Scientist: The target is a DUF1652 domain-containing protein from Pseudomonas: MSALQLRKALESAFRPLSCDCTLSADGTLTIKLYEPCSGRVDLLVTAVRGDILASSSALSSLIEELSFEIDACRRSFSQIGRR

The starting nanobody, numbered sequentially, is: EVQLVESGGGVVQPGGSLRLSCAASGFTFSNYEMHWVRQAPGKGPEWVSSINKDGSNTLYADSVKGRFTISRDNSKNTLYLQMNSLRPEDTALYYCARTASEDGPSKHGYVILNYSSQGTLVTVSS

The predicted pose of the binder on its target:
């Protein structure tokens, strides 16, 4: 699975959030999920190894964990950038 | 509520230095690993550095090793990034970030981070 395919899968799973992905020289990805209208960043994920992207079950597990953490983040963090 | 507020950015010439600060509130700062992340205009996010709970272990992206130093003062709830020998490619918005939980990395090794949308702008230009 490529970084572009991952970005599209995450944007599909978390619509209307947008996803930026950056591939590091060590072969890991940094992923940002954010609200495009406000610019509010929901989550950043670092150190995503390429082997976790090799299977649909690993991708599904990532999506489930991100869903849980997005809900937790929205309860805990203020919208500082909107003030 | 959790707040992270970055400061210390500015305009500096190549080779110059800046020190960034991040004031934390609304959570027990000493229980969380902390990170710096940057994003240049038109580019994706880039992890910069990490520091463990007591400051005894630090990690750096290869692009900043030897030039940047992460530190924390748990008595002041503040995270720092000392940036030396700055280069034009270091130009970016810099964000401090907290791990989503006190447990740090997931069982698969990746790290989920929360950060504010403000950041502090560093511009390195002649």
């Amino acid at each position: 699975m490529s970084a572009l395919q991952l970005r599209k899968a995450l944007e599909s799973a978390f619509r209307p959030l947008s996803c930026d992905c950056t591939l590091s020289a060590d072969g890991t990805l940094t992923i940002k999920l954010y609200e495009p209208c406000s610019g509010r960043v929901d989550l950043l994920v670092t150190a995503v190894r390429g082997d976790i992207l090799a299977s649909s079950s690993a991708l599904s597990s990532l999506i489930e964990e991100l869903s849980f953490e997005i809900d937790a983040c929205r309860r805990s963090f203020s919208q500082i950038g909107r003030r | 509520e959790v707040q992270l507020v970055e400061s210390g950015g500015g305009v500096v010439q190549p080779g110059g230095s800046l020190r960034l600060s991040c004031a934390a509130s609304g959570f027990t700062f000493s229980n969380y690993e902390m990170h710096w992340v940057r994003q240049a205009p038109g580019k994706g996010p880039e992890w910069v550095s990490s520091i463990n709970k007591d400051g005894s272990n630090t990690l750096y992206a290869d692009s900043v090793k030897g030039r940047f130093t992460i530190s924390r003062d748990n008595s002041k709830n503040t995270l720092y990034l000392q940036m030396n020998s700055l280069r034009p490619e270091d130009t970016a918005l810099y964000y401090c970030a907290r791990t989503a939980s006190e447990d740090g990395p997931s069982k698969h090794g990746y790290v989920i981070l929360n950060y504010s949308s403000q950041g502090t702008l560093v511009t390195v230009s002649s």

All structures and outcomes here are predictions, with no experiments behind them.

What does A100P do in the binder's CDR3 loop?

Colleague: It ranks lower than the start. Ala100 rests against target Glu69, while the proline variant has no reliable placement. Proline may restrict the loop's backbone unfavorably.

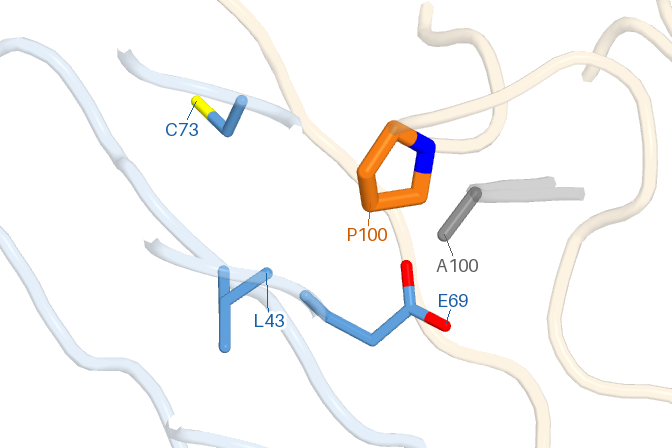
A100P, with the old side chain gray, the new one orange, and target Leu43, Glu69 and Cys73 blue. Each close-up shows one of several predicted models, with close polar atoms joined by dashes; the text goes by what most predictions agree on, which may be fewer bonds.

Scientist: And N114R, near the end of that loop?

Colleague: It is predicted to boost binding greatly and becomes the incumbent. Asn114 touches target Cys73 and Phe77, whereas arginine lies against target Leu43. Binder Val2 loses its hold on target Ser76 and Phe77, but binder Tyr115 gains a backbone hydrogen bond with target Asp42 and contact with Lys32. Binder Tyr110 also bonds to the backbone of target Leu62. The benefit may come from this reseating of the loop.

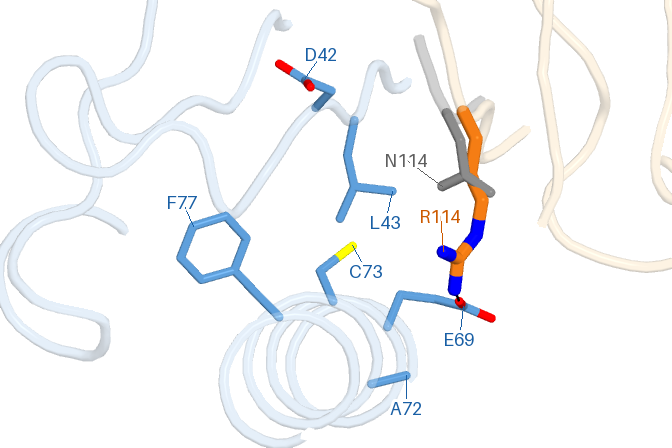
N114R beside target Leu43, Glu69, Cys73 and Phe77.

Scientist: With Arg114 carried forward, how does I112P fare?

Colleague: It is far less likely to bind, by the model. Ile112 nestles between target strand residue Val45 and helix residues Glu65 and Leu66. No dependable pose emerges with proline, which probably fills that space poorly and distorts the backbone.

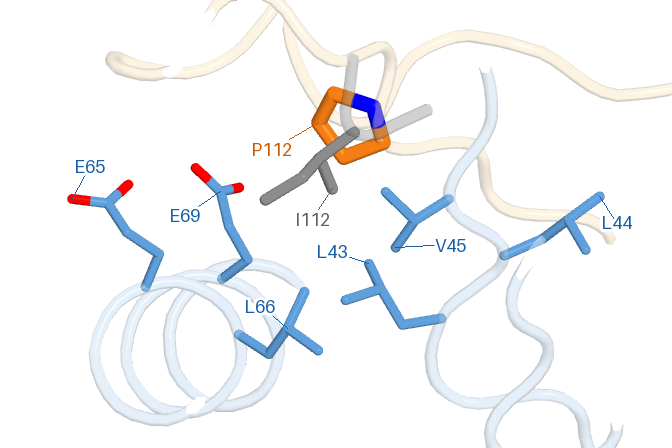
I112P among target Val45, Glu65 and Leu66.

Scientist: What about Y115V?

Colleague: That ranks far lower. Tyr115 spreads across target Lys32, Asp42, Leu43 and Leu44. Valine touches only target Val41 and Leu44, and the backbone bond to Asp42 disappears. New contacts from the binder's framework apparently cannot replace the ring's broad coverage of these strands.

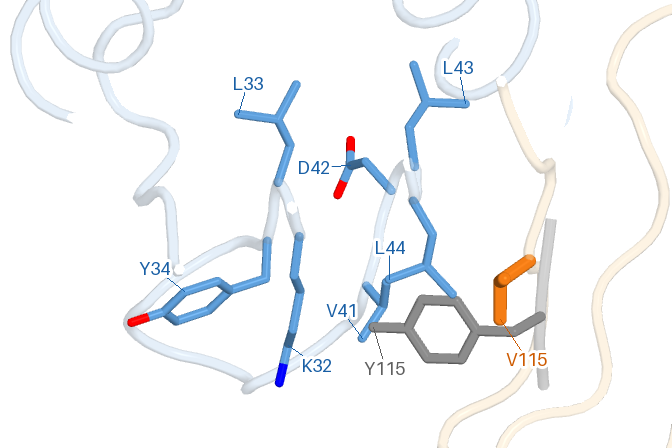
Y115V with target Lys32, Val41, Asp42 and Leu44.

Scientist: How does I112L compare with the incumbent?

Colleague: It is predicted to impair binding severely. Leucine still meets target Val45 and Glu65 but trades Leu66 for Glu69. Binder Tyr110 loses its bond to target Leu62, and binder Trp47 and His108 lose contacts too. Both isomers are hydrophobic, so shape seems to matter here.

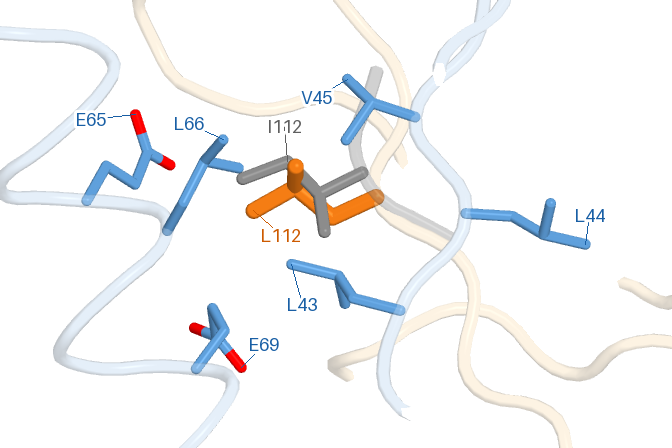
I112L near target Val45, Glu65, Leu66 and Glu69.

Scientist: What happens with S106D, in the middle of the loop?

Colleague: The variant ranks far lower. Ser106 only grazes target Glu65, and with aspartate the binder's placement is uncertain. Repulsion between the acids is possible, but so slight a contact explains little.

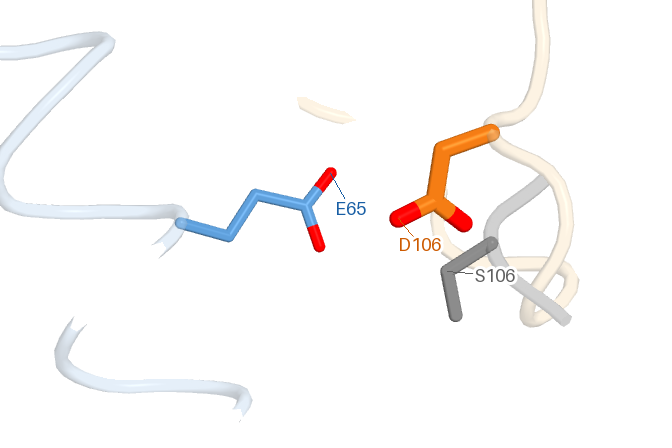
S106D next to target Glu65.

Scientist: And R114H?

Colleague: Predicted binding diminishes sharply. Histidine keeps arginine's contact with target Leu43 and adds Cys73 and Phe77, while binder Val2 returns to Phe77. Touching Leu43 therefore cannot by itself explain arginine's advantage. Its length or positive charge may count.

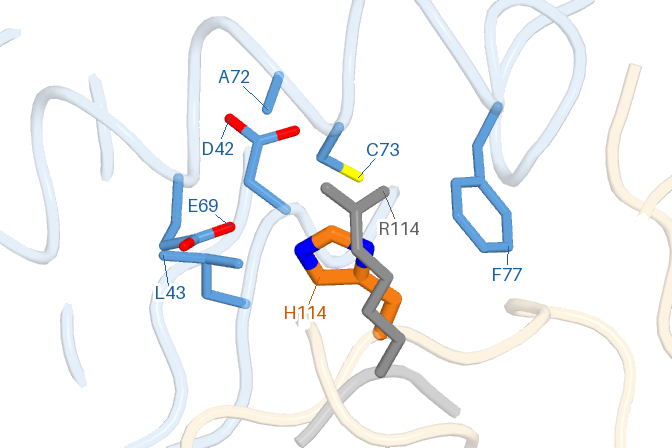
R114H with target Leu43, Cys73 and Phe77.

Scientist: What does Y110D do?

Colleague: By the model, it makes binding far less likely. Tyr110 lies against target Val45, Val48, Leu62 and Glu65, hydrogen bonding to Glu65 and the Leu62 backbone. Aspartate yields no trustworthy pose, plausibly because a short acid suits neither the hydrophobic patch nor the nearby glutamate.

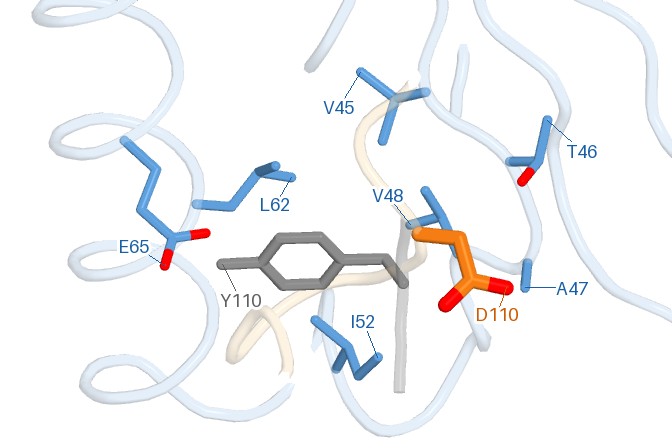
Y110D laid onto the earlier design's pose, with target Val45, Val48, Leu62 and Glu65.

Scientist: And Y110L at the same position?

Colleague: It ranks far below the incumbent, and the model cannot place it reliably. Leucine is hydrophobic but lacks tyrosine's ring and hydroxyl, suggesting that greasiness alone does not satisfy this site.

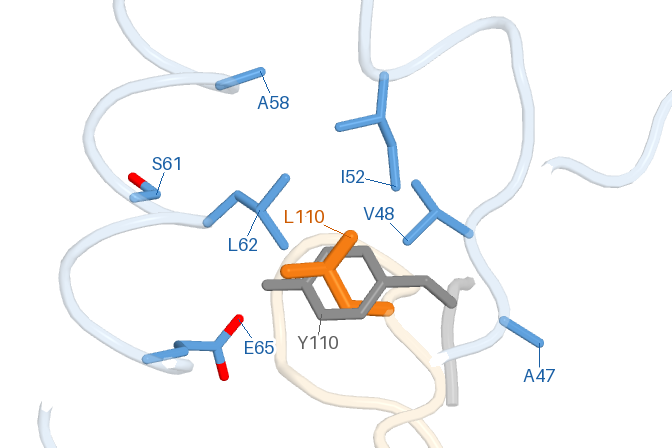
Y110L among target Val48, Leu62 and Glu65.

Scientist: How does R114E turn out?

Colleague: This mutation is predicted to impair binding greatly. Glutamate leaves target Leu43 for Cys73 and Phe77, and brings its negative charge close to target Glu69. Repulsion probably contributes, although asparagine and histidine also trail arginine without being acidic. All three share the Cys73 and Phe77 contacts, which may signal a less favorable seating.

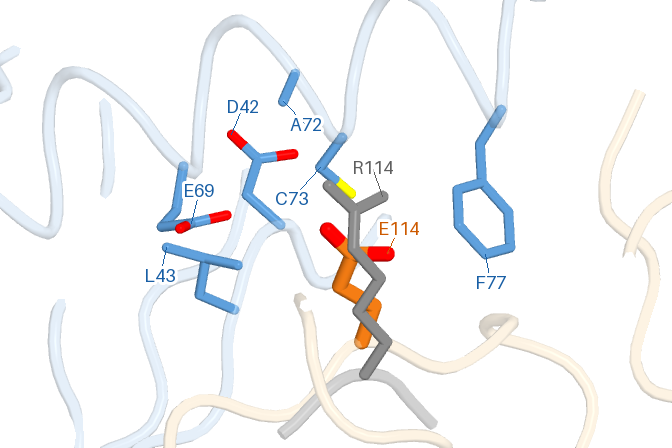
R114E beside target Leu43, Glu69, Cys73 and Phe77.

Scientist: What about L113V?

Colleague: The model finds it much less likely to bind. Leu113 leans on target Leu44 and pairs with it backbone to backbone. With valine, no convincing arrangement appears. A shorter side chain that branches next to the backbone may fit this strand poorly.

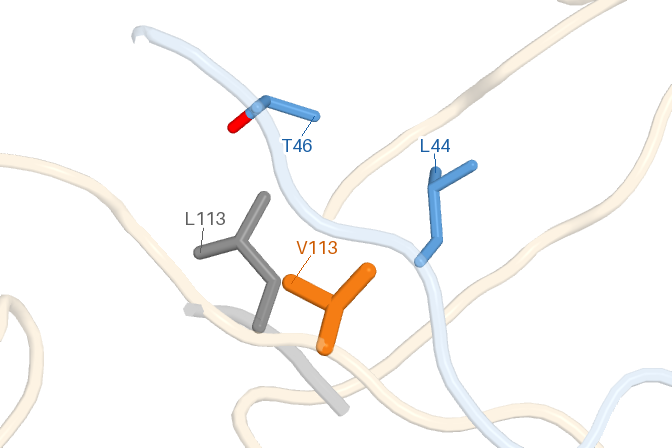
L113V with target Leu44 and Thr46.

Scientist: And S106I?

Colleague: It ranks far lower. Serine's glancing contact with target Glu65 gives way to an unresolved pose. Since both an acid and a hydrophobe fare poorly, the loop may need a small residue here, though the contacts do not establish that.

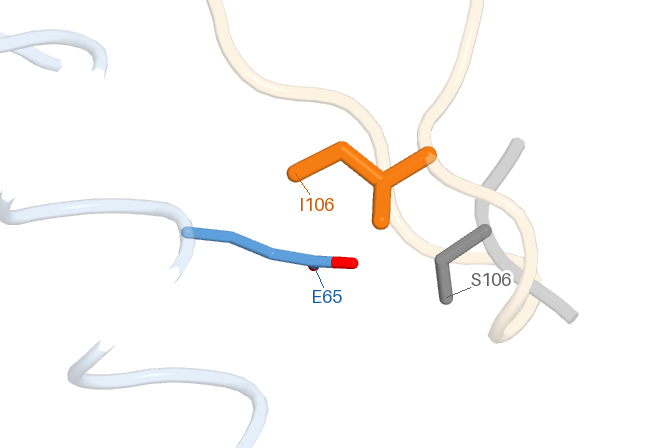
S106I next to target Glu65.

Scientist: What does H108Y do?

Colleague: It is predicted to improve binding, and joins Arg114 in the new incumbent. His108 touches target Ile52 and Ala58, while tyrosine lies along the target helix at Ala58 and Ser61. In this design binder Tyr110 also hydrogen bonds to Ser61, so the larger ring may help settle the loop against the helix.

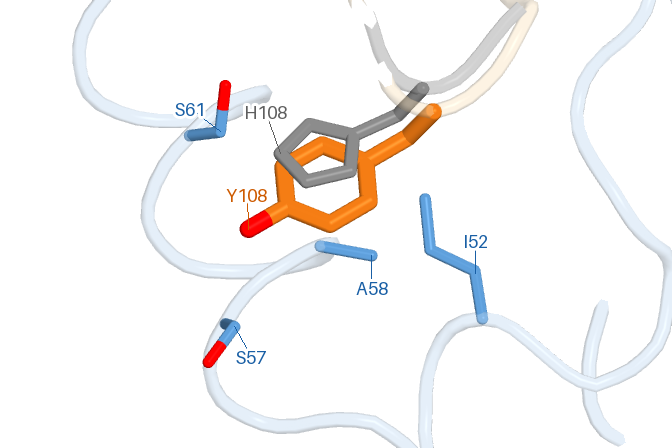
H108Y near target Ile52, Ala58 and Ser61.

Scientist: On that background, how does Y110E fare?

Colleague: Predicted binding diminishes steeply, and the complex has no credible pose. Tyr110 covers target Val45, Val48 and Leu62 while bonding to Ser61, Glu65 and the Leu62 backbone. As with aspartate and leucine, losing the ring and hydroxyl is the likely cause, perhaps compounded here by repulsion from Glu65.

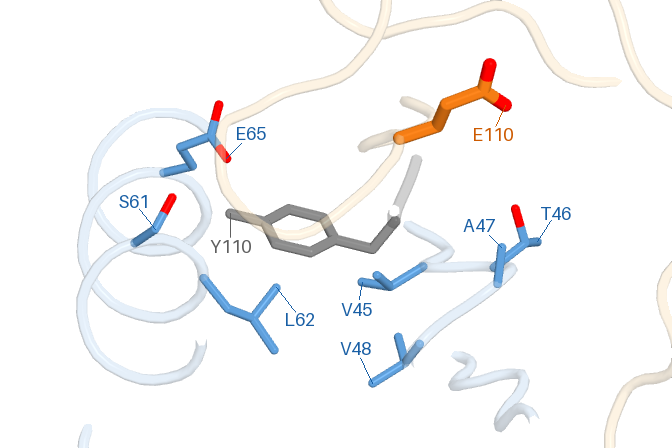
Y110E laid onto the earlier design's pose, with target Val48, Ser61, Leu62 and Glu65.

Scientist: What about Y108K?

Colleague: That variant ranks far lower. Lysine touches target Ile52 instead of Ala58 and Ser61, and binder Tyr110 loses hydrogen bonds to target Ser61 and the Leu62 backbone. A flexible, charged chain seems unable to support Tyr110 as the ring does.

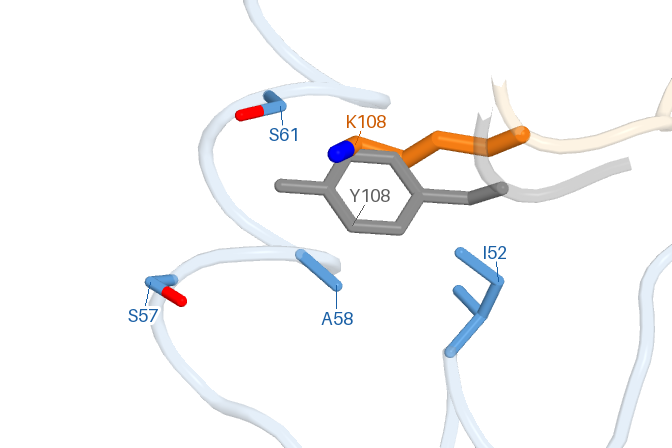
Y108K near target Ile52, Ala58 and Ser61.

Scientist: And L113I?

Colleague: It is predicted to impair binding heavily. Isoleucine retains leucine's contact and backbone bond with target Leu44, and binder Arg114 picks up target Leu43 and Cys73. However, binder framework residues Gln39 and Pro45 lose target Asp20, and Pro45 loses its hydrogen bond with target Thr22. Branching next to the backbone, shared with valine, may shift how the whole binder sits.

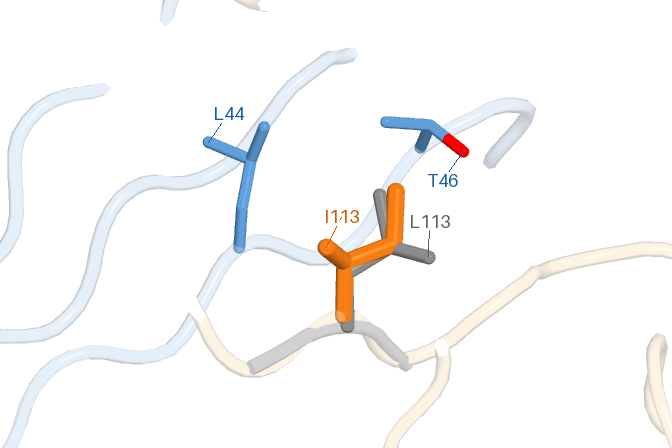
L113I with target Leu44 and Thr46.

Scientist: Which design is best overall?

Colleague: The one carrying N114R and H108Y, which ranks far higher than the start and has a confidently predicted interface: EVQLVESGGGVVQPGGSLRLSCAASGFTFSNYEMHWVRQAPGKGPEWVSSINKDGSNTLYADSVKGRFTISRDNSKNTLYLQMNSLRPEDTALYYCARTASEDGPSKYGYVILRYSSQGTLVTVSS

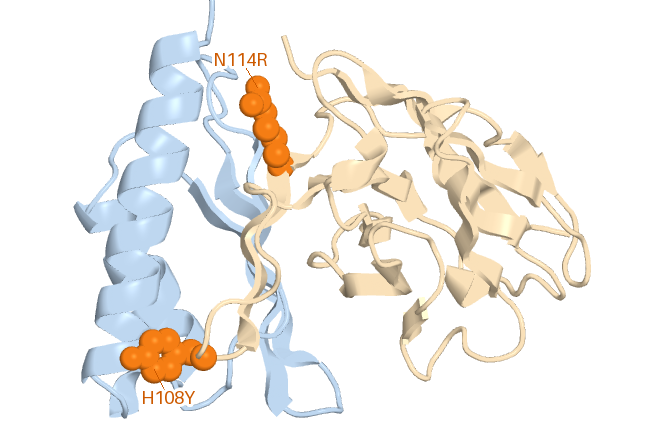
The whole complex, with the target pale blue, the binder pale orange, and the N114R and H108Y side chains as orange spheres.

Scientist: So what does this target want from a binder?

Colleague: The predictions favor a CDR3 that pairs with a target strand while covering the adjacent helix. Binder Val111, Leu113 and Tyr115 make backbone bonds with target Thr46, Leu44 and Asp42, respectively. Binder Gln39 and Pro45 add framework support around target Asp20, Thr22 and Lys32.

For binder side chains, they favor tyrosine at 108 against the helix, at 110 for hydrophobic contact plus hydrogen bonds, and at 115 for broad strand coverage. They prefer isoleucine at 112, leucine at 113 and a small serine at 106. Arginine is favored at 114, although it has no clear direct contact in the best design, so its role may be indirect.

They argue against proline at 100 or 112, acids at 106, 110 or 114, lysine at 108, and aliphatic replacements for Ser106, Tyr110 or Tyr115. Even exchanging leucine and isoleucine at 112 or 113 carries a large predicted cost.